# Side chain substitutions in a minibinder against a DUF7668 protein

The target was a DUF7668 domain-containing protein from Vibrionaceae: MFKLTCLNKAEELKRYCQRWLDYLASQKFELADSLIDEANCYGQMWKKHLVFDAINDYFGDEREVKFDSCSIEVCNPKFLEAYDGTLMLDFDLMLNGELSDLTVQFEFSPVDNCMYKVSIHDIHVL

The starting design was a 75-residue minibinder: GNESKRKYQMARKLAIEVYSELGIELSEEQVYGITRYVHYQVVPIAKSEEEFKKFAKEFIENNPDYLLSLFKFNV

A model of the two together, with the target as the first chain:
């Protein structure tokens, strides 16, 4: 779950998603999964298995993948704020030491004034 | 994989083209947000790349002001 605590929404989203990346890079998959609160609009709960399915599809095979814990700032971050209060942060994954064109699309759905439920819309090539 | 990329890039190209026909040059942020939304709306209902192209174009042509108003763009 995400809690908005300061005025810079984009920076707070980046910090939340940076924790997700850092957990993946350190192979703390249960902690990464704990940052995802709900299924997307297609009923997909983007926990470990779906994340690795998307990566395997991207490479066309199963291979050893190392997530890089590089700063989201160098991963082409895109922040969107919808008028309904939904917040979005999209960024490219750094895989095996290289910035890929595989994009993660995070969505933050308001529950109340400061609290958001977190989902991933998709992980795909744009 | 490649089909998903083609659909997304197709939606991007269509957004630029339709708004250009209307005399509107979209900012990069507008292109990104509109493309993301149009792709999201059309993927579940299109049964082929051909249908995706048709529905995406129709969606943009029928909702140009709505799509410009969806997000708080930093233009």
């Amino acid at each position: 779950m995400f809690k908005l605590t300061c005025l810079n929404k984009a920076e707070e989203l980046k910090r939340y998603c940076q924790r997700w990346l850092d957990y993946l890079a350190s192979q703390k998959f249960e902690l990464a999964d704990s940052l995802i609160d709900e299924a997307n609009c297609y009923g997909q709960m983007w926990k470990k298995h779906l994340v690795f399915d998307a990566i395997n599809d991207y490479f066309g095979d199963e291979r050893e993948v190392k997530f890089d814990s590089c700063s989201i700032e160098v991963c082409n971050p895109k922040f969107l704020e919808a008028y309904d209060g939904t917040l979005m942060l999209d960024f490219d994954l750094m895989l095996n030491g290289e910035l890929s064109d595989l994009t993660v699309q995070f969505e933050f759905s308001p529950v109340d004034n400061c609290m958001y439920k977190v989902s991933i819309h998709d992980i795909h090539v744009l | 994989g490649n089909e998903s990329k083609r659909k997304y890039q197709m939606a991007r190209k269509l957004a630029i083209e339709v708004y250009s026909e209307l005399g509107i040059e979209l900012s990069e942020e507008q292109v990104y947000g509109i493309t993301r939304y149009v792709h999201y709306q059309v993927v579940p209902i299109a049964k082929s790349e051909e249908e995706f192209k048709k529905f995406a174009k129709e969606f943009i042509e029928n909702n140009p002001d709505y799509l410009l108003s969806l997000f708080k763009f930093n233009v």

The site spanned several target strands and neighboring loops, mixing nonpolar residues (L80, A82, M88) with acidic ones (E81, D90, E107). The binder's helix 2 lay across these strands and reached the target's Y42 loop. Helix 1 met the target's C-terminal V125 and L126, while the end of helix 4 and the following loop ran beside target residues 80 to 83. All structures and outcomes here were computed, and none was measured in an experiment.

## R36D

The predicted effect of R36D was much weaker binding. In helix 2, R36 had formed salt bridges with the target's D90 and E107 and rested against M88 and Q105. Aspartate brought a negative charge to this acidic patch, probably turning attraction into repulsion, and the mutant could not be placed reliably on the target.

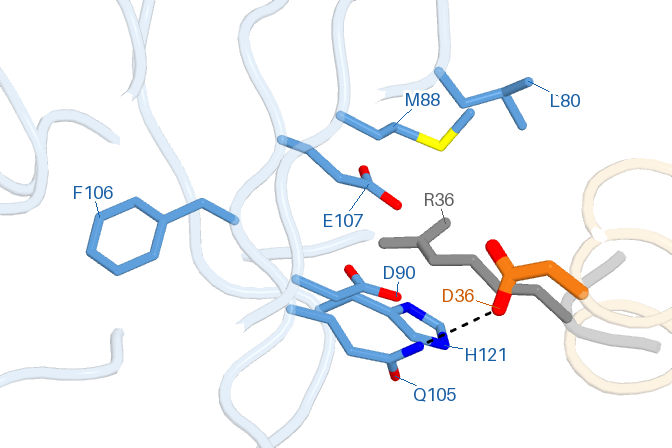
R36D, with the old side chain in gray, the new one in orange and target residues, including M88, D90 and E107, in blue. In every panel, a dashed line is a polar contact in that particular model; the description keeps to bonds found in a majority of the models.

## F73K

F73K was expected to come out level with the starting design. This loop phenylalanine had only grazed the target's L80, and lysine found no lasting partner, so there was apparently little to lose. The binder kept F73.

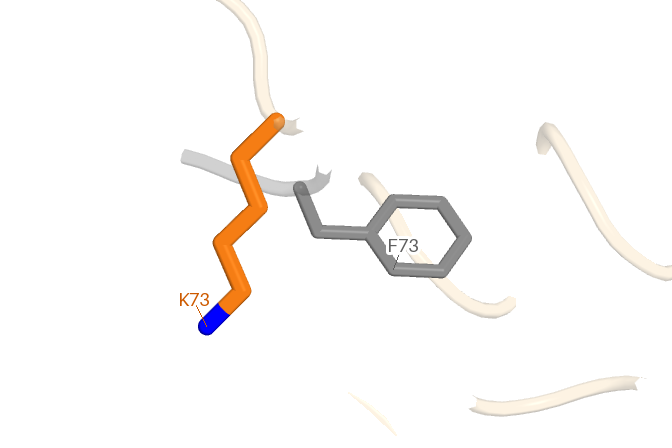
F73K, with the old binder laid onto the new pose and no target residue close enough to draw.

## K72Q

The predicted interaction was essentially unaffected by K72Q. The loop lysine had made a salt bridge and a backbone hydrogen bond with the target's E81 and leaned on Y83, whereas glutamine merely brushed E81. The contacts did not explain why these losses cost so little. K72 stayed.

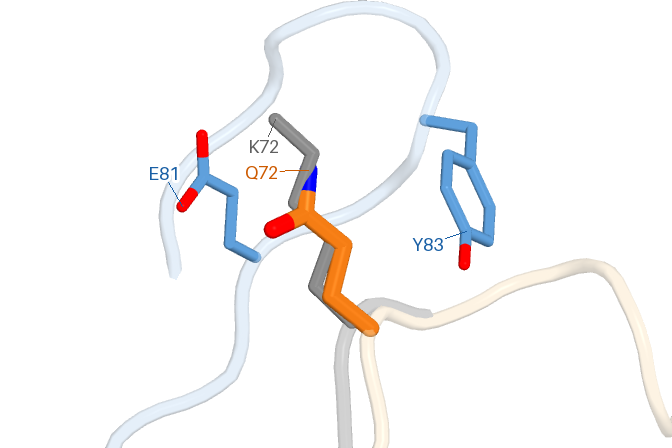
K72Q beside the target's E81 and Y83.

## Y40D

With Y40D, binding was predicted to be neither stronger nor weaker. The helix 2 tyrosine had sat against the target's Y42 and H121. Aspartate hardly reached H121, and the binder's Y32 lost touch with the target's L126. The ring at position 40 seemed dispensable, but aspartate was not adopted.

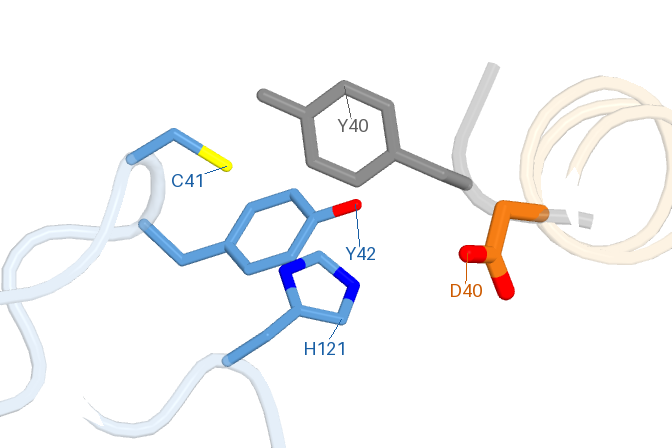
Y40D near the target's C41, Y42 and H121.

## S69E

In a test, S69E would be expected to match the starting design. Serine and glutamate at this helix 4 position both just skimmed the target's Y83, and the added charge found no partner. The design stayed as it was.

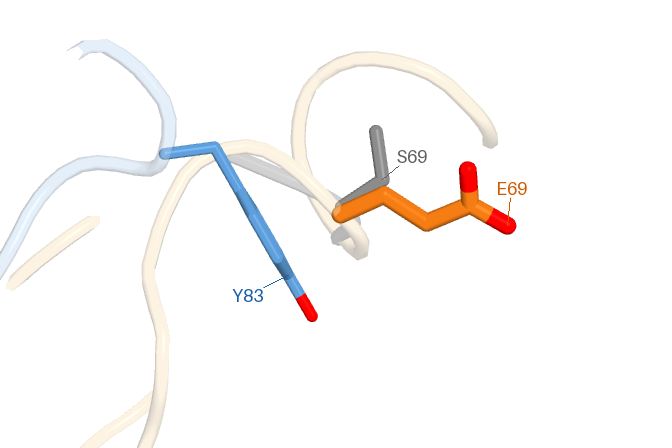
S69E next to the target's Y83.

## Y40S

The modelled interaction benefited greatly from Y40S. Tyrosine's packing against the target's Y42 and H121 gave way to a hydrogen bond from the binder's backbone to Y42. A small, neutral side chain may have let helix 2 settle against that loop, an advantage that aspartate's charge could have cancelled. This mutant became the working design.

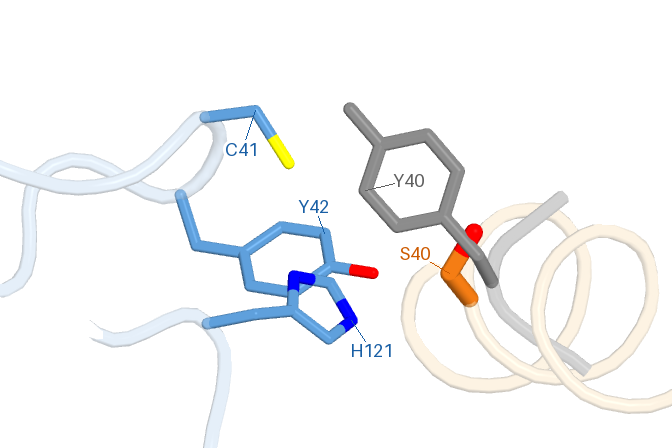
Y40S with the target's C41, Y42 and H121.

## Y8R

The computed result of Y8R was much weaker binding. In helix 1, tyrosine had rested on the target's L126. Arginine kept that contact and added packing and a hydrogen bond with H124, although the binder's R36 stopped packing against the target's D90. The new contacts apparently could not make up for losing an aromatic face, and the substitution was dropped.

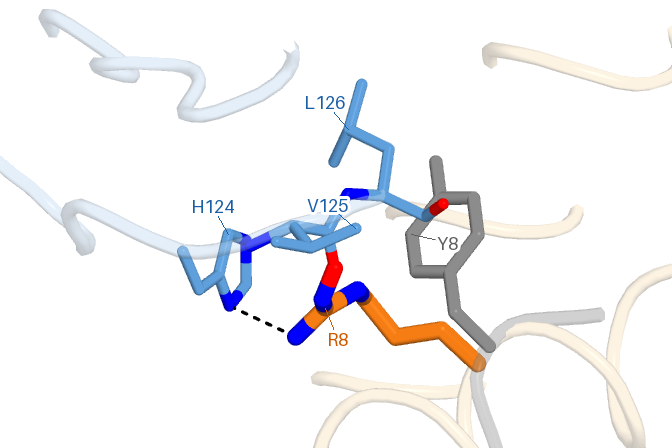
Y8R beside the target's H124, V125 and L126.

## F71R

F71R was predicted to fall far behind the working design. The loop phenylalanine had covered the target's nonpolar L80, A82 and M88. Arginine instead engaged the target's E81 through a salt bridge and a backbone hydrogen bond. The binder shifted, gaining contacts elsewhere but losing others, including the bond from its S40 to the target's Y42. Uncovering the hydrophobic patch was a plausible cause.

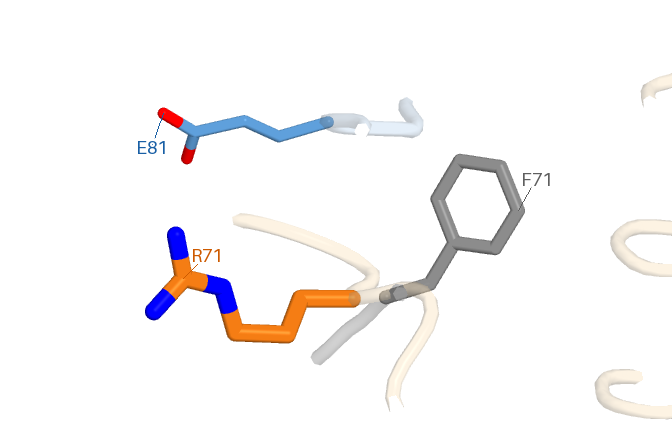
F71R and the target's E81, with the old binder laid onto the new pose.

## R36V

The computed interaction suffered badly with R36V, and no dependable binding pose emerged. Valine had neither the reach nor the charge to replace arginine's salt bridges to the target's D90 and E107. Since valine is neutral, repulsion was probably not the whole story behind R36D.

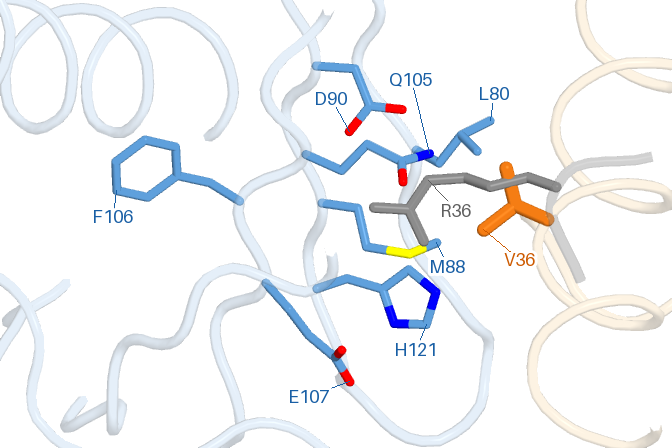
R36V among target residues including M88, D90, Q105 and E107.

## F71I

F71I was predicted to weaken binding sharply. Isoleucine held on to the target's L80 but missed A82 and M88. The binder moved again, and its S40 and P44 lost their contacts with the target's Y42. Hydrophobicity alone seemed insufficient here, perhaps because only a broad ring could span the patch.

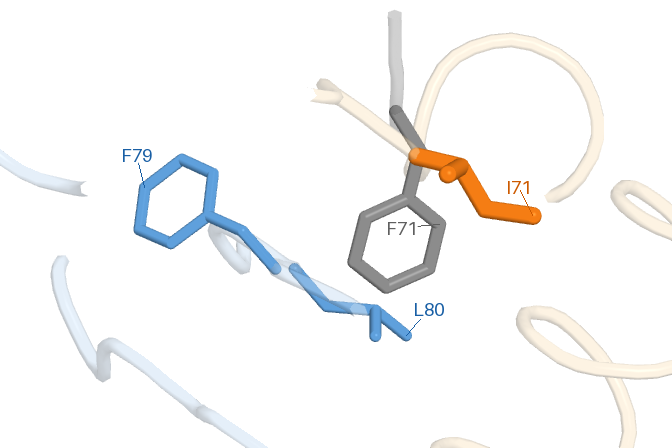
F71I near the target's F79 and L80, with the old binder superimposed on the new pose.

## Y32L

If tested, Y32L would be expected to trail the working design by a wide margin. Like the helix 2 tyrosine, leucine lay against the target's K78, L80 and D90, but it lost the contact with L126 and the hydrogen bond to D90. The binder's R36 also packed less extensively, and S40 lost its bond to the target's Y42. New hydrogen bonds from helix 1 evidently did not compensate.

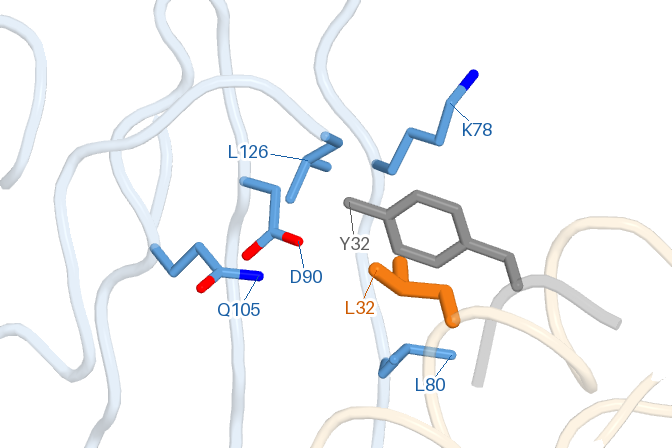
Y32L amid the target's K78, L80, D90, Q105 and L126.

## K72R

K72R left the predicted interaction about where it was. Arginine preserved the salt bridge and backbone hydrogen bond with the target's E81, but gave up Y83 and came near the target's positively charged K9. Together with K72Q, this suggested a tolerant position. Lysine was retained.

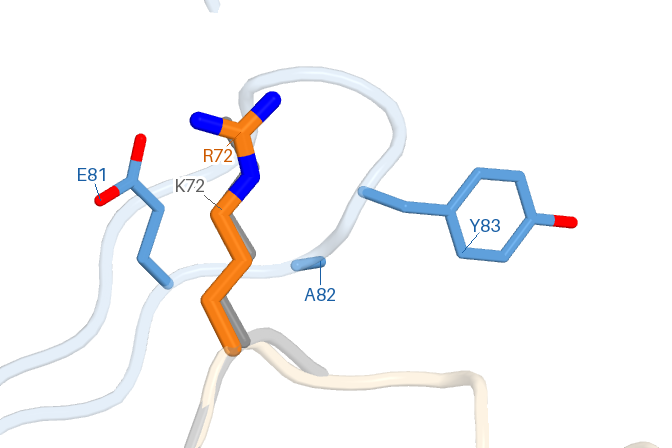
K72R alongside the target's E81, A82 and Y83.

## P44T

The expected effect of P44T was no real change in binding. Threonine leaned on the target's Y42 just as the helix 2 proline had, so the contact did not appear to require proline's ring. The substitution was not carried forward.

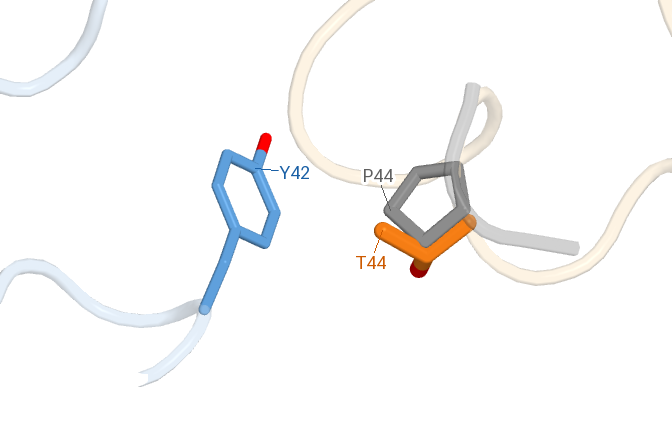
P44T next to the target's Y42.

## H39Y

H39Y was expected to come out ahead of the working design. Histidine in helix 2 had made only glancing contact with the target's H124, whereas tyrosine packed against it, and the binder's S4 gained a hydrogen bond to the same residue. The larger ring probably closed a gap. H39Y joined Y40S in the working design.

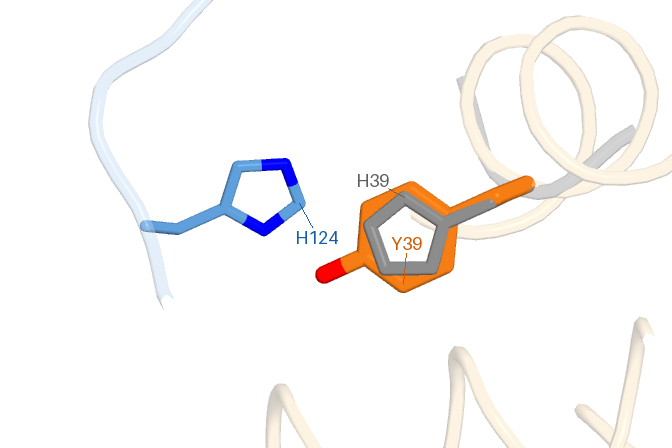
H39Y beside the target's H124.

## Y8W

The modelled interaction benefited from Y8W. In the working design, Y8 now lay against both H124 and L126 of the target, and tryptophan kept those partners. Nearby, the binder's S4 gained a hydrogen bond to the backbone of the target's V125, and the binder's K5 reached L126. A wider aromatic face may have seated helix 1 more snugly, in a way flexible arginine could not. The working design became Y8W/H39Y/Y40S.

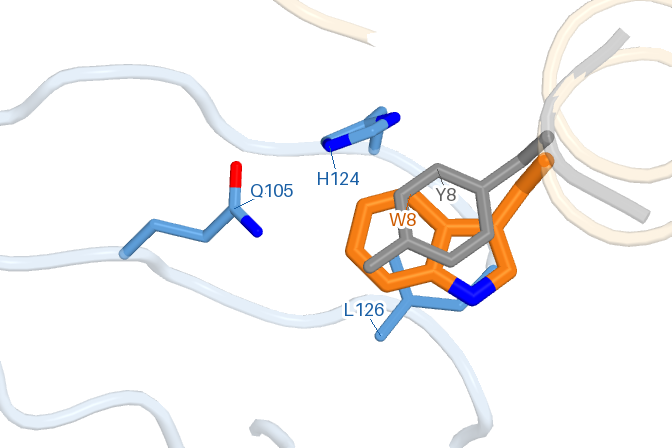
Y8W with the target's Q105, H124 and L126.

## R36P

Binding was predicted to become far weaker with R36P. Arginine's salt bridges to the target's D90 and E107 and its packing against M88 and Q105 were gone, and the mutant had no trustworthy pose. Proline may also have distorted helix 2, though the aspartate and valine mutants suggested that losing arginine was enough.

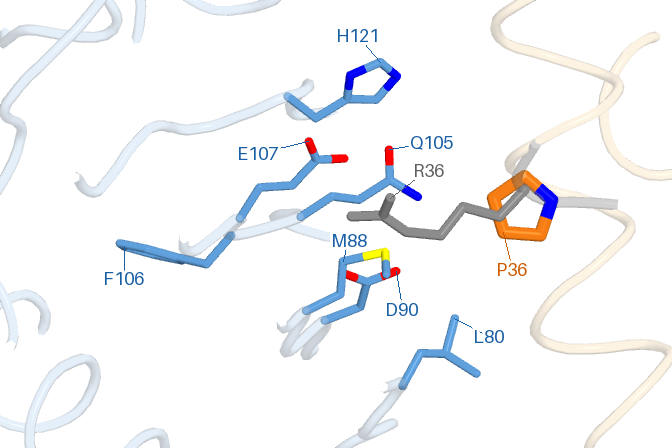
R36P laid onto the earlier design's pose, with target residues including M88, D90 and E107.

## P44V

P44V was expected to finish level with the working design. Valine took over proline's contact with the target's Y42, as threonine had, suggesting that several compact side chains could serve. P44 remained.

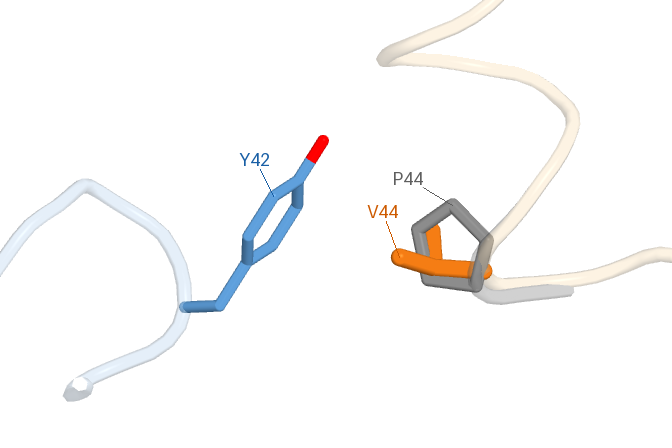
P44V beside the target's Y42.

## Y32F

The predicted interaction suffered with Y32F. Phenylalanine still met the target's K78, L80 and D90, but without the hydroxyl it lost the hydrogen bond to D90, along with the L126 contact. The setback was smaller than for Y32L, hinting that ring and hydroxyl both contributed, although those mutants came from different working designs. Tyrosine stayed.

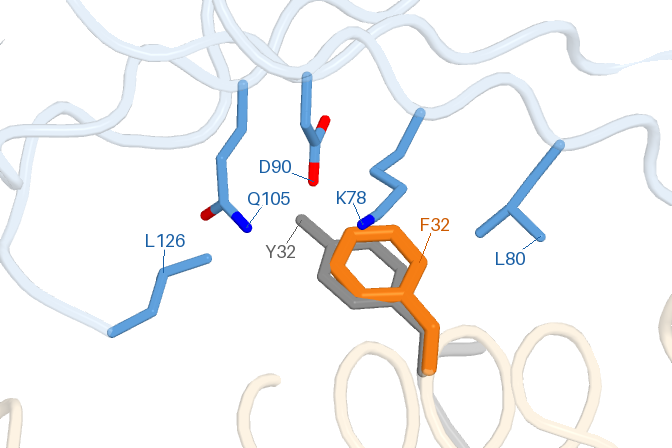
Y32F among the target's K78, L80, D90, Q105 and L126.

## Y8W/H39Y/Y40S

The best design overall carried Y8W/H39Y/Y40S: GNESKRKWQMARKLAIEVYSELGIELSEEQVYGITRYVYSQVVPIAKSEEEFKKFAKEFIENNPDYLLSLFKFNV

It was predicted to be far better than the starting design, and its interface was modelled with confidence.

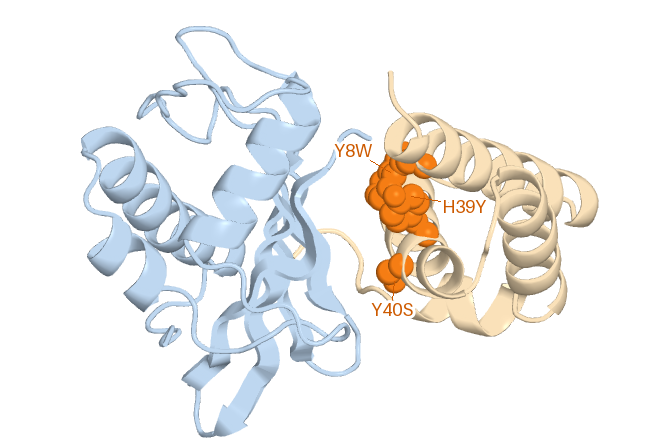
The whole final complex, with the target in pale blue, the binder in pale orange and the Y8W/H39Y/Y40S side chains as orange spheres.

## What this target wanted from a binder

The predictions favored a core of three binder residues on the target's strands. Arginine at 36 paired with the acidic D90 and E107, tyrosine at 32 offered a ring to K78 and L80 and a hydrogen bond to D90, and phenylalanine at 71 covered L80, A82 and M88. Every replacement tried at these positions fared worse, even the conservative Y32F.

Around that core, the models preferred large aromatics facing the target's C-terminal stretch, with tryptophan at binder position 8 and tyrosine at 39, and a small, neutral serine at 40 beside the target's Y42. Binder positions 44, 69, 72 and 73 tolerated the substitutions tried without gaining from them.

By these predictions, the things to avoid were removing the long, positive side chain at 36, stripping the hydroxyl or ring from 32, and trading the aromatic rings at 8 or 71 for arginine or, at 71, for a smaller aliphatic side chain. At 8 and 71, new polar contacts were a poor exchange for a well-placed ring.